The binder covered a varied face of a plant proteinase inhibitor. A helix presented acidic Glu18, Glu21, Glu22 and Glu25. Beside it, a strand ran from Asn32 through Val34, Val35 and Val36 to Lys37, leading into a loop around Ala40. Arg47, Arg50 and Arg52 formed a basic patch.

Target sequence: MSCEGKTSWPELVGVEGEVAEETIERENPTVNVVVVKENAKGDTQFRCNRVRVRVNKNGIVTMTPQIG

Starting antibody Fv: VH: QVQLQESGPGLVKPSETLSLTCTVSGGSISELLQYWGWIRQPPGKGLEWIGSISYSGRAKYNPSLKSRVTISVDTSKNQFSLKMNSMTAADTAVYYCARLDLGYDPSGRFLEYLVFAYWGQGTLVTVSS VL: QSALTQPPSVSGAPGQRVAISCTGSSAILGNPENIHWYQQLPRTAPKLLIYGASNRPSGVPDRFSGSQSGTSASLVITGLQPEDEADYFCQSYDDNLKAWVFGTGTKVTVL

Predicted structure:
Amino acid sequence: MSCEGKTSWPELVGVEGEVAEETIERENPTVNVVVVKENAKGDTQFRCNRVRVRVNKNGIVTMTPQIG
Amino acid sequence: QVQLQESGPGLVKPSETLSLTCTVSGGSISELLQYWGWIRQPPGKGLEWIGSISYSGRAKYNPSLKSRVTISVDTSKNQFSLKMNSMTAADTAVYYCARLDLGYDPSGRFLEYLVFAYWGQGTLVTVSS
Amino acid sequence: QSALTQPPSVSGAPGQRVAISCTGSSAILGNPENIHWYQQLPRTAPKLLIYGASNRPSGVPDRFSGSQSGTSASLVITGLQPEDEADYFCQSYDDNLKAWVFGTGTKVTVL
Repeated sequence: MSCEGKTSWPELVGVEGEVAEETIERENPTVNVVVVKENAKGDTQFRCNRVRVRVNKNGIVTMTPQIG
Repeated sequence: QVQLQESGPGLVKPSETLSLTCTVSGGSISELLQYWGWIRQPPGKGLEWIGSISYSGRAKYNPSLKSRVTISVDTSKNQFSLKMNSMTAADTAVYYCARLDLGYDPSGRFLEYLVFAYWGQGTLVTVSS
Repeated sequence: QSALTQPPSVSGAPGQRVAISCTGSSAILGNPENIHWYQQLPRTAPKLLIYGASNRPSGVPDRFSGSQSGTSASLVITGLQPEDEADYFCQSYDDNLKAWVFGTGTKVTVL
């Protein structure tokens, strides 16, 4: 499966979730960002138009955001 | 229990700006992972999402309205607000504020829902000379 | 005009089954986690009825159920009661517009 544009943002781990969301949307306007709690169960689908941003209780990104 | 109450003028003249405020009680507008929205409903018609704003002030807008809408938050008053420029008769509607909950899934399944969980009672805004 | 289409009205006698369709493109109905239903009783604000296409919040009777298939979502009310007379709206997120969209609404009448 081939997705358009940038697909991974390892540099955003430790960044505030809203800042990460804004950065991802600017760098790849084809995706929709979904902010989720870090321990949330996601579906098993792969979607080229979705980037999950997992945040802790302080709203800080805890895992590399990536298309999926 | 969180409660939302809209306030503002019920009558606005054509071409003028609507200004509405939503007062939040029973919870804090600064809560992380919660968003605050405005929705409207013309009499006898359906619902239209206007926009939403996060606790930190980042707003998103319906593209059809974006050019004339501003949503803002005032954490010191536990309020968020809607301004809509250039009002016309087509903008006559009941305006609702709402809280959008991220991760609304008490069962622990598919935990990525963003859901309009709590609504204010609504306020009618009539645009008339 | 709304990208989510519902029948304007449906009706049934008490105890019967009614179904409300919500149709649109795959860009708006392809992600079941975004598909929600609201009940709006006369002169009141909408109330969440179904979330994520098929889940009931606490306090919603099990005679309300939701499902999704392809470019269509459905709300079913079994055992129809007089208090179910209301307007019902589907909602989803349009991936192309990047906007929340509500359906055109369906009035349920209990005969």

All structures and outcomes here were predicted by computer, and none was measured. Numbering runs sequentially along each chain. Antibody residues are marked heavy-chain or light-chain, and unmarked residues are the target's. Each mutant was compared with the parent, the best design at that point.

The first mutant swapped heavy-chain Leu32 to Asp, heavy-chain Glu112 to Tyr and light-chain Lys98 to His. The leucine had rested on Lys57 and Asn58, the glutamate paired with Arg50 and Arg52, and the lysine hydrogen-bonded to Asn32 and the Val31 backbone. The predicted verdict was a badly impaired binder. No reliable pose emerged, perhaps because several anchors went at once.

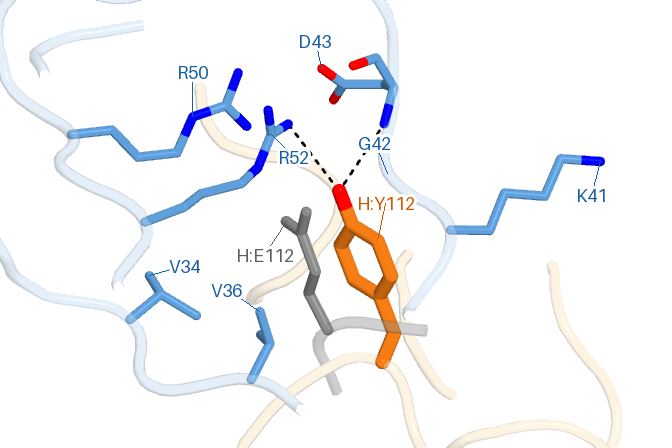
Heavy-chain Glu112 to Tyr near Arg50 and Arg52, with the old side chain gray, the new one orange and target residues blue. In every panel, a dashed line is a polar contact in that particular model; the text counts only contacts that most of the models share.

Next came heavy-chain Lys60 to Asn, heavy-chain Leu111 to Met and light-chain Glu33 to Val. Their respective partners had been Glu21 and Glu25, Ala40, and Arg47 and Arg50. Predicted binding was far worse than the parent's. The model could not place this mutant confidently, possibly because both charged patches lost salt bridges.

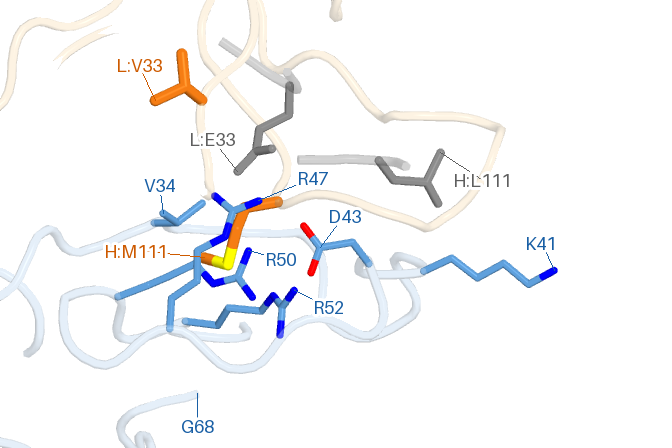
Heavy-chain Leu111 to Met and light-chain Glu33 to Val, overlaid on the earlier pose near Lys41, Arg47 and Arg50.

Heavy-chain Leu102 to Gln, at a residue lying against Val35 and Val36, was paired with heavy-chain Gly103 to Asp, which had no steady partner. The prediction flagged an affinity gain, and this became the parent. The glutamine kept Val36 and hydrogen-bonded to the Val35 backbone, while the aspartate stayed free. An amide probably suited the strand's exposed backbone.

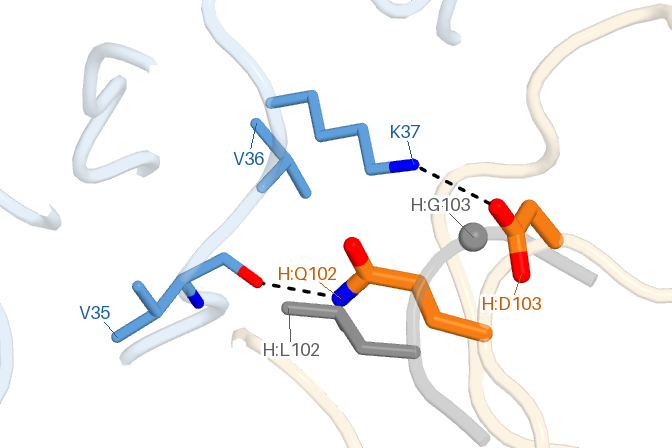
Heavy-chain Leu102 to Gln and Gly103 to Asp beside Val35, Val36 and Lys37.

That heavy-chain Gln102 then went to Met, with heavy-chain Tyr113 to Phe and light-chain Gly30 to Leu. The tyrosine had touched Val34 and bonded to Arg50, and the glycine grazed Arg47. My read of the model was a probable loss in affinity. Methionine merely leaned on Val35 and the others lost contact, so the missing hydrogen bonds may explain it.

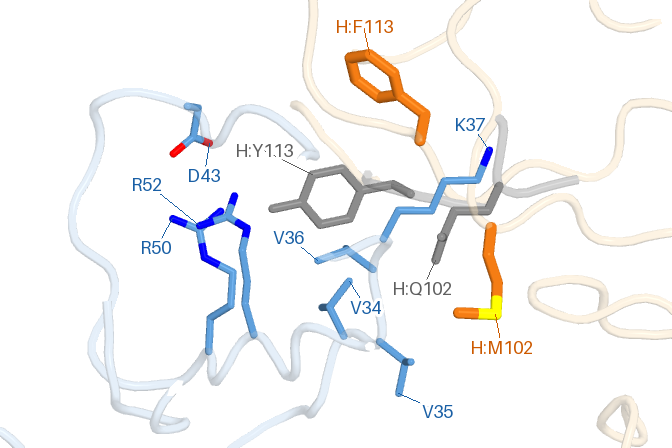
Heavy-chain Gln102 to Met and Tyr113 to Phe near Val34, Val35 and Arg50.

A light-chain mutant combined Asn31 to Leu, Glu33 to Ser and Asp95 to Asn. The asparagine had bonded to Arg47, the glutamate sat near like-charged Asp43, and the aspartate bonded to Asn49. The computed verdict was an equivalent binder, so the parent stayed. The new asparagine reached Asn32 and the Thr30 backbone, which, with less repulsion, perhaps offset the lost bonds.

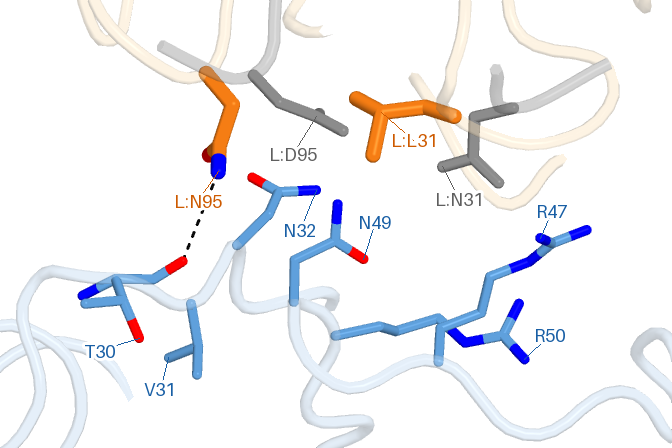
Light-chain Asp95 to Asn and Asn31 to Leu near Thr30, Asn32, Arg47 and Asn49.

Light-chain Asp95 to Gly, again at the partner of Asn49, came with heavy-chain Ala117 to Asp, which had no steady contact. Modelled binding was better than the parent's, and both swaps were kept. The glycine only brushed Asn32, while heavy-chain Phe110 gained a backbone-to-backbone bond with Lys41. Any benefit seemed indirect.

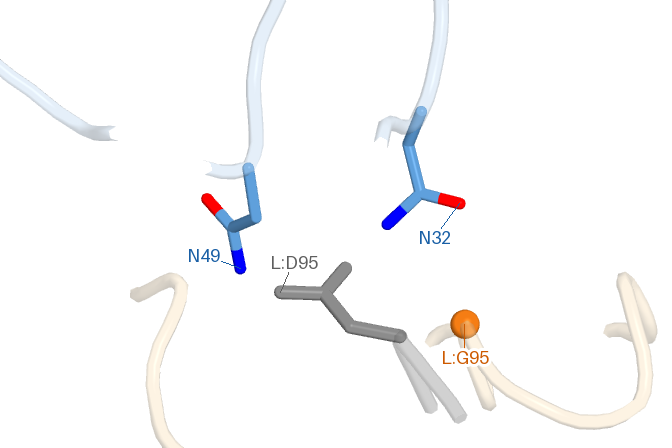
Light-chain Asp95 to Gly beside Asn32 and Asn49.

The following heavy-chain swaps were Leu33 to Asp, Tyr55 to Ser and Arg58 to Ile. The leucine had covered Val35, Val36, Lys37 and Val55, the tyrosine touched Glu18, and the arginine paired with Glu18 and Glu22. The prediction flagged a large affinity loss. No dependable pose remained, and putting a charge against the valines was one plausible cause.

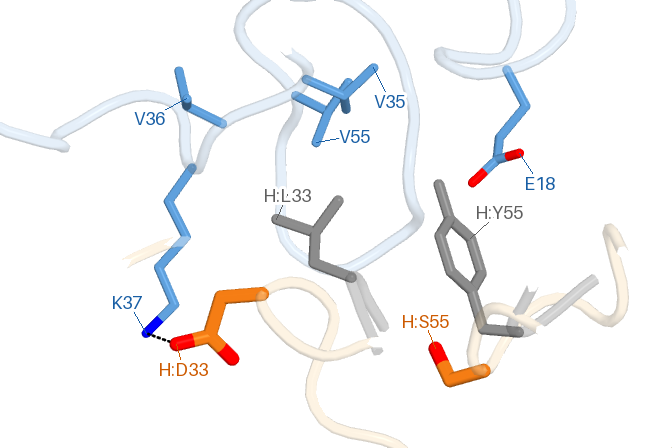
Heavy-chain Leu33 to Asp and Tyr55 to Ser near Glu18, Val35, Val36 and Lys37.

Light-chain Gly95, which skimmed Asn32, was returned to Asp, alongside light-chain Ile28 to Asn and Trp100 to Gln, neither in steady contact. I read the prediction as a probable gain, and this became the parent. The aspartate bonded to Asn49 and, through backbone, to Asn32, while heavy-chain Arg58 and Lys60 gained salt bridges to Glu25. Since removing this aspartate had also accompanied a gain, the other swaps may have mattered.

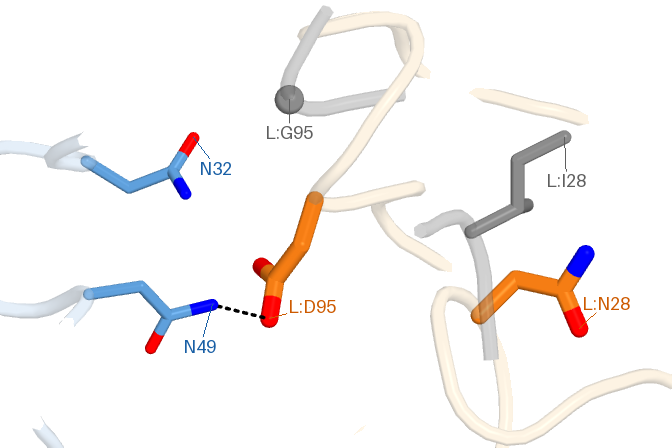
Light-chain Gly95 to Asp and Ile28 to Asn, with Asn32 and Asn49.

Heavy-chain Tyr35 to Phe and Tyr55 to Phe altered rings that grazed Glu18, the former also Val35. The modelled verdict was an equivalent binder, and the parent stood. Only a faint touch on Glu18 remained, suggesting that the hydroxyls had contributed little.

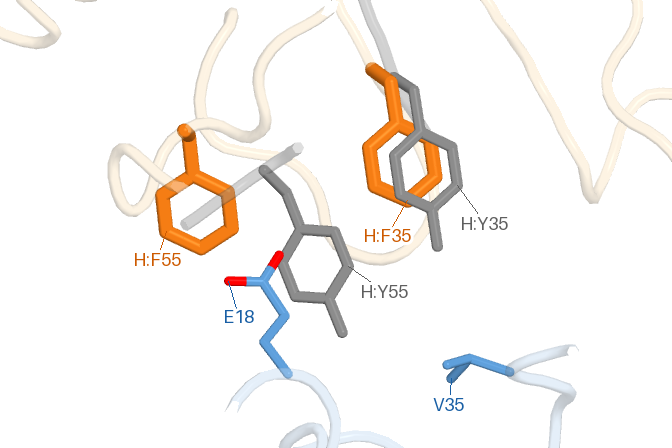
Heavy-chain Tyr35 to Phe and Tyr55 to Phe near Glu18 and Val35.

Heavy-chain Phe110 to Tyr was tried with light-chain Lys98 to Leu. The ring had lain on Val36, Ala40 and Lys41, and the lysine bonded to the backbone of Pro29 and Val31. Expected binding fell far below the parent's. Tyrosine kept only Ala40, and leucine touched nothing steadily, probably because its side chain cannot donate hydrogen bonds.

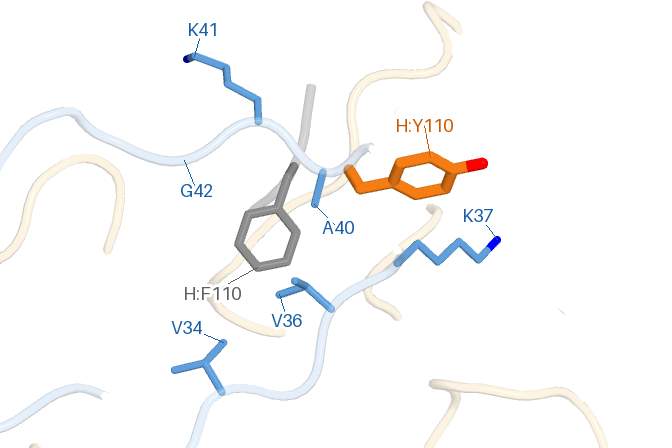
Heavy-chain Phe110 to Tyr near Val36, Ala40 and Lys41.

Heavy-chain Gln102 to Phe and light-chain Asn31 to Glu replaced hydrogen-bond partners of the Val35 backbone and Arg47, respectively. The model flagged a large affinity loss. The ring settled on Val34 and Val36, and the glutamate paired with Arg47. Those contacts apparently could not repay the lost backbone bond and neighbouring packing.

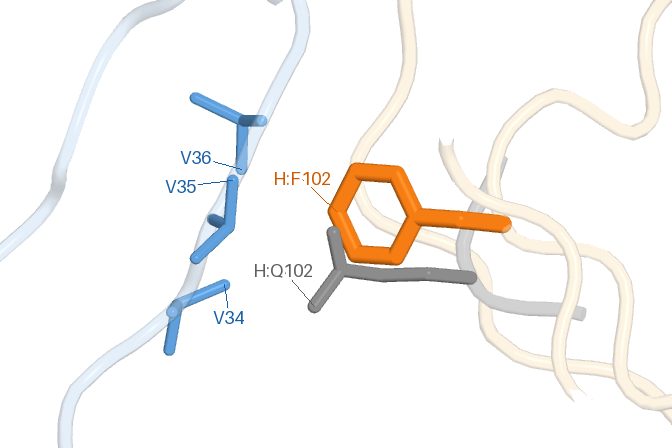
Heavy-chain Gln102 to Phe beside Val34, Val35 and Val36.

Heavy-chain Gln102 to Tyr and light-chain Lys98 to Thr changed the residues holding the backbone at Val35 and at Pro29 and Val31. My read was a large predicted loss. The pose shifted, with tyrosine on Val35 and threonine on Asn32. The vanished backbone bonds had probably helped to position the antibody.

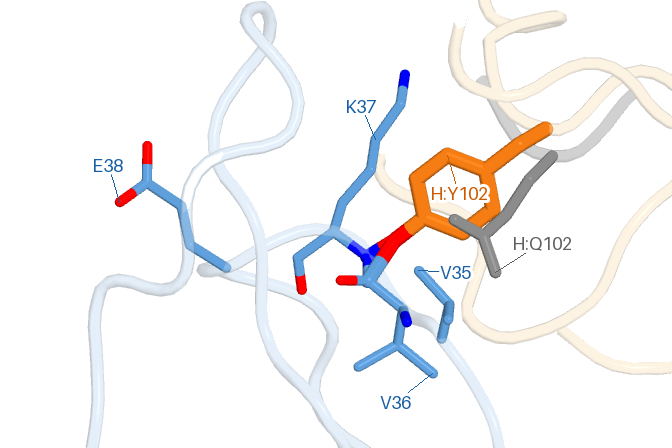
Heavy-chain Gln102 to Tyr near Val35 and Val36, with the old binder overlaid on the new pose.

Another mutant carried heavy-chain Arg58 to Tyr, heavy-chain Glu112 to Asn and light-chain Pro32 to Tyr. The arginine had paired with Glu21 and Glu25, the glutamate with Arg47, Arg50 and Arg52, and the proline touched Gln45. The computed verdict was a severely impaired binder. The pose moved and the asparagine bonded to Asn32, suggesting that the basic patch needed its countercharge.

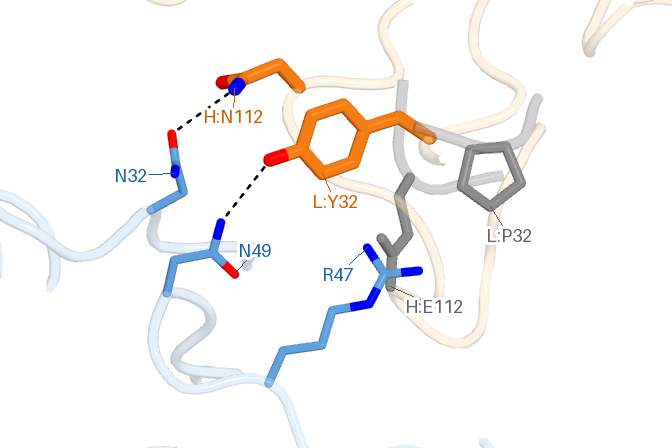
Heavy-chain Glu112 to Asn and light-chain Pro32 to Tyr near Asn32, Arg47 and Asn49, with the old binder overlaid on the new pose.

Heavy-chain Arg58 to Tyr was repeated with heavy-chain Phe110 to Asp, whose ring had covered Val36, Ala40 and Lys41. Predicted binding was on par with the parent's, and neither swap was kept. Tyrosine lay along the helix and bonded to Glu25, while aspartate retained Ala40. Both positions seemed tolerant, pointing to the other swaps in the preceding mutant and to light-chain Lys98 to Leu earlier.

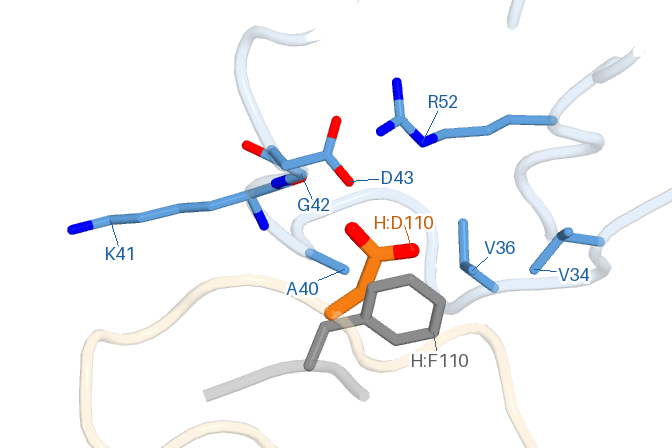
Heavy-chain Phe110 to Asp near Val36, Ala40 and Lys41.

Then came heavy-chain Tyr55 to Met, heavy-chain Gln102 to Ile and light-chain Lys98 to Trp. The tyrosine had skimmed Glu18, and the others made the backbone bonds to Val35, Pro29 and Val31. The prediction flagged an affinity loss. In a shifted pose, isoleucine met Val35 and tryptophan met Val31 and Asn32. Packing again seemed a poor substitute for hydrogen bonds.

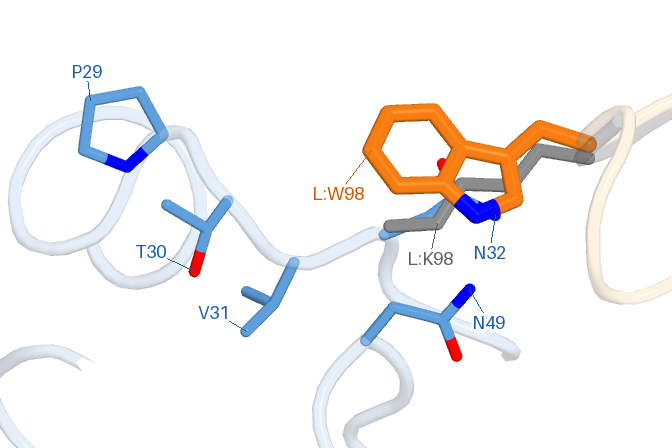
Light-chain Lys98 to Trp near Pro29, Val31 and Asn32, with the old binder overlaid on the new pose.

Heavy-chain Leu33 to Asp reappeared with heavy-chain Phe110 to Trp and Tyr113 to Asp. These had contacted, respectively, Val35 through Lys37, Val36 and the Ala40 loop, and Arg47. I read the model as showing a large loss. Tryptophan kept the ring's contacts, but heavy-chain Asp33 left the valines for a salt bridge with Lys37, and heavy-chain Asp113 lost Arg47. The aspartates were the likelier culprits.

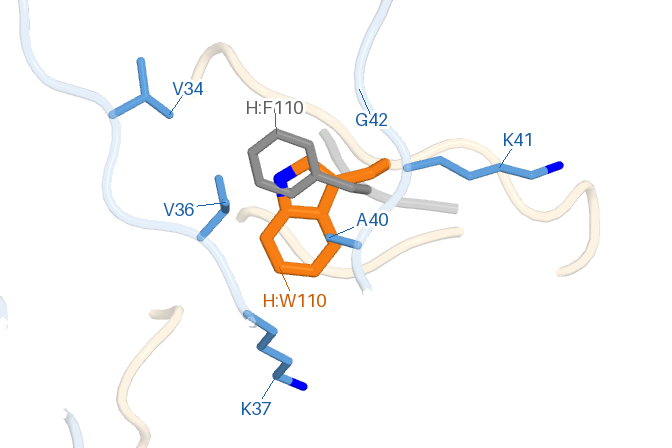
Heavy-chain Phe110 to Trp near Val36, Ala40 and Lys41.

Heavy-chain Ser56 to Thr accompanied the heavy-chain reversions Asp103 to Gly and Asp117 to Ala. The serine had bonded to Glu18, the first aspartate had come to pair with Lys37, and the second had no steady partner. The predicted verdict was an improved binder, which became the parent. Threonine kept the bond and added packing on Glu18. Its methyl may have helped, though no mutant isolated it.

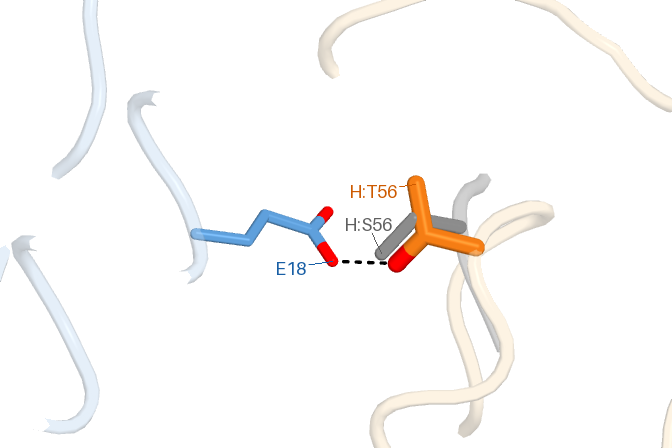
Heavy-chain Ser56 to Thr beside Glu18.

Heavy-chain Ser54 to Asn came with light-chain Asn31 to Ala and Pro32 to Glu. The serine had bonded to Glu18, the asparagine rested on Arg47, and the proline grazed Gln45 and Arg47. Computed binding was far worse than the parent's. The Glu18 bond disappeared and the light-chain pair barely reached the target. Losing that bond or the proline's rigidity may have been responsible.

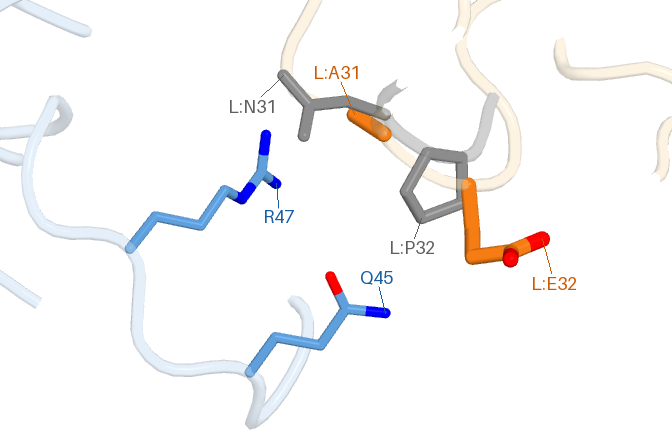
Light-chain Pro32 to Glu and Asn31 to Ala near Gln45 and Arg47.

The best design was therefore the parent that introduced heavy-chain Thr56. It also retained heavy-chain Leu102 to Gln and light-chain Ile28 to Asn and Trp100 to Gln. It was predicted to bind far better than the start, with a confidently modelled interface.

Final design: VH: QVQLQESGPGLVKPSETLSLTCTVSGGSISELLQYWGWIRQPPGKGLEWIGSISYTGRAKYNPSLKSRVTISVDTSKNQFSLKMNSMTAADTAVYYCARLDQGYDPSGRFLEYLVFAYWGQGTLVTVSS VL: QSALTQPPSVSGAPGQRVAISCTGSSANLGNPENIHWYQQLPRTAPKLLIYGASNRPSGVPDRFSGSQSGTSASLVITGLQPEDEADYFCQSYDDNLKAQVFGTGTKVTVL

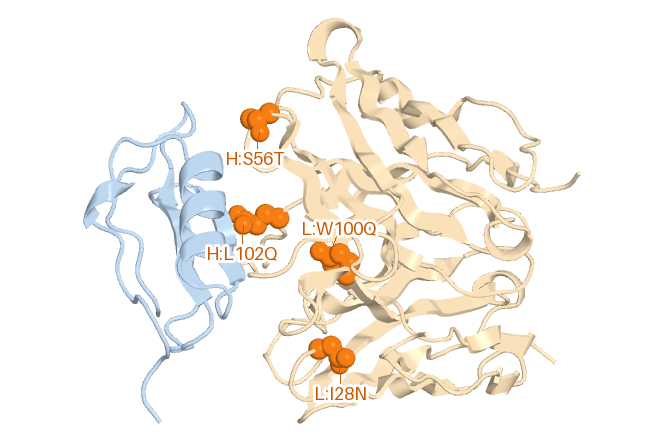
The final complex, with the target pale blue, the binder pale orange and side chains differing from the start as orange spheres.

The predictions favored hydrogen-bond donors for this target's exposed backbone, with heavy-chain Gln102 at Val35 and light-chain Lys98 at Pro29 and Val31. They favored hydrophobic heavy-chain Leu33 on the valine strand, acidic heavy-chain Glu112 against Arg50 and Arg52, and heavy-chain Tyr113 bonding to Arg47. Along the helix, they favored small hydroxyl side chains at heavy-chain 54 and 56 and basic heavy-chain Lys60, while heavy-chain 58 accepted arginine or tyrosine. Because swaps came in groups, these assignments remain inferences. The changes to avoid were trading backbone bonds for hydrophobic bulk, placing charge against the valines and removing the acid that faced the arginines.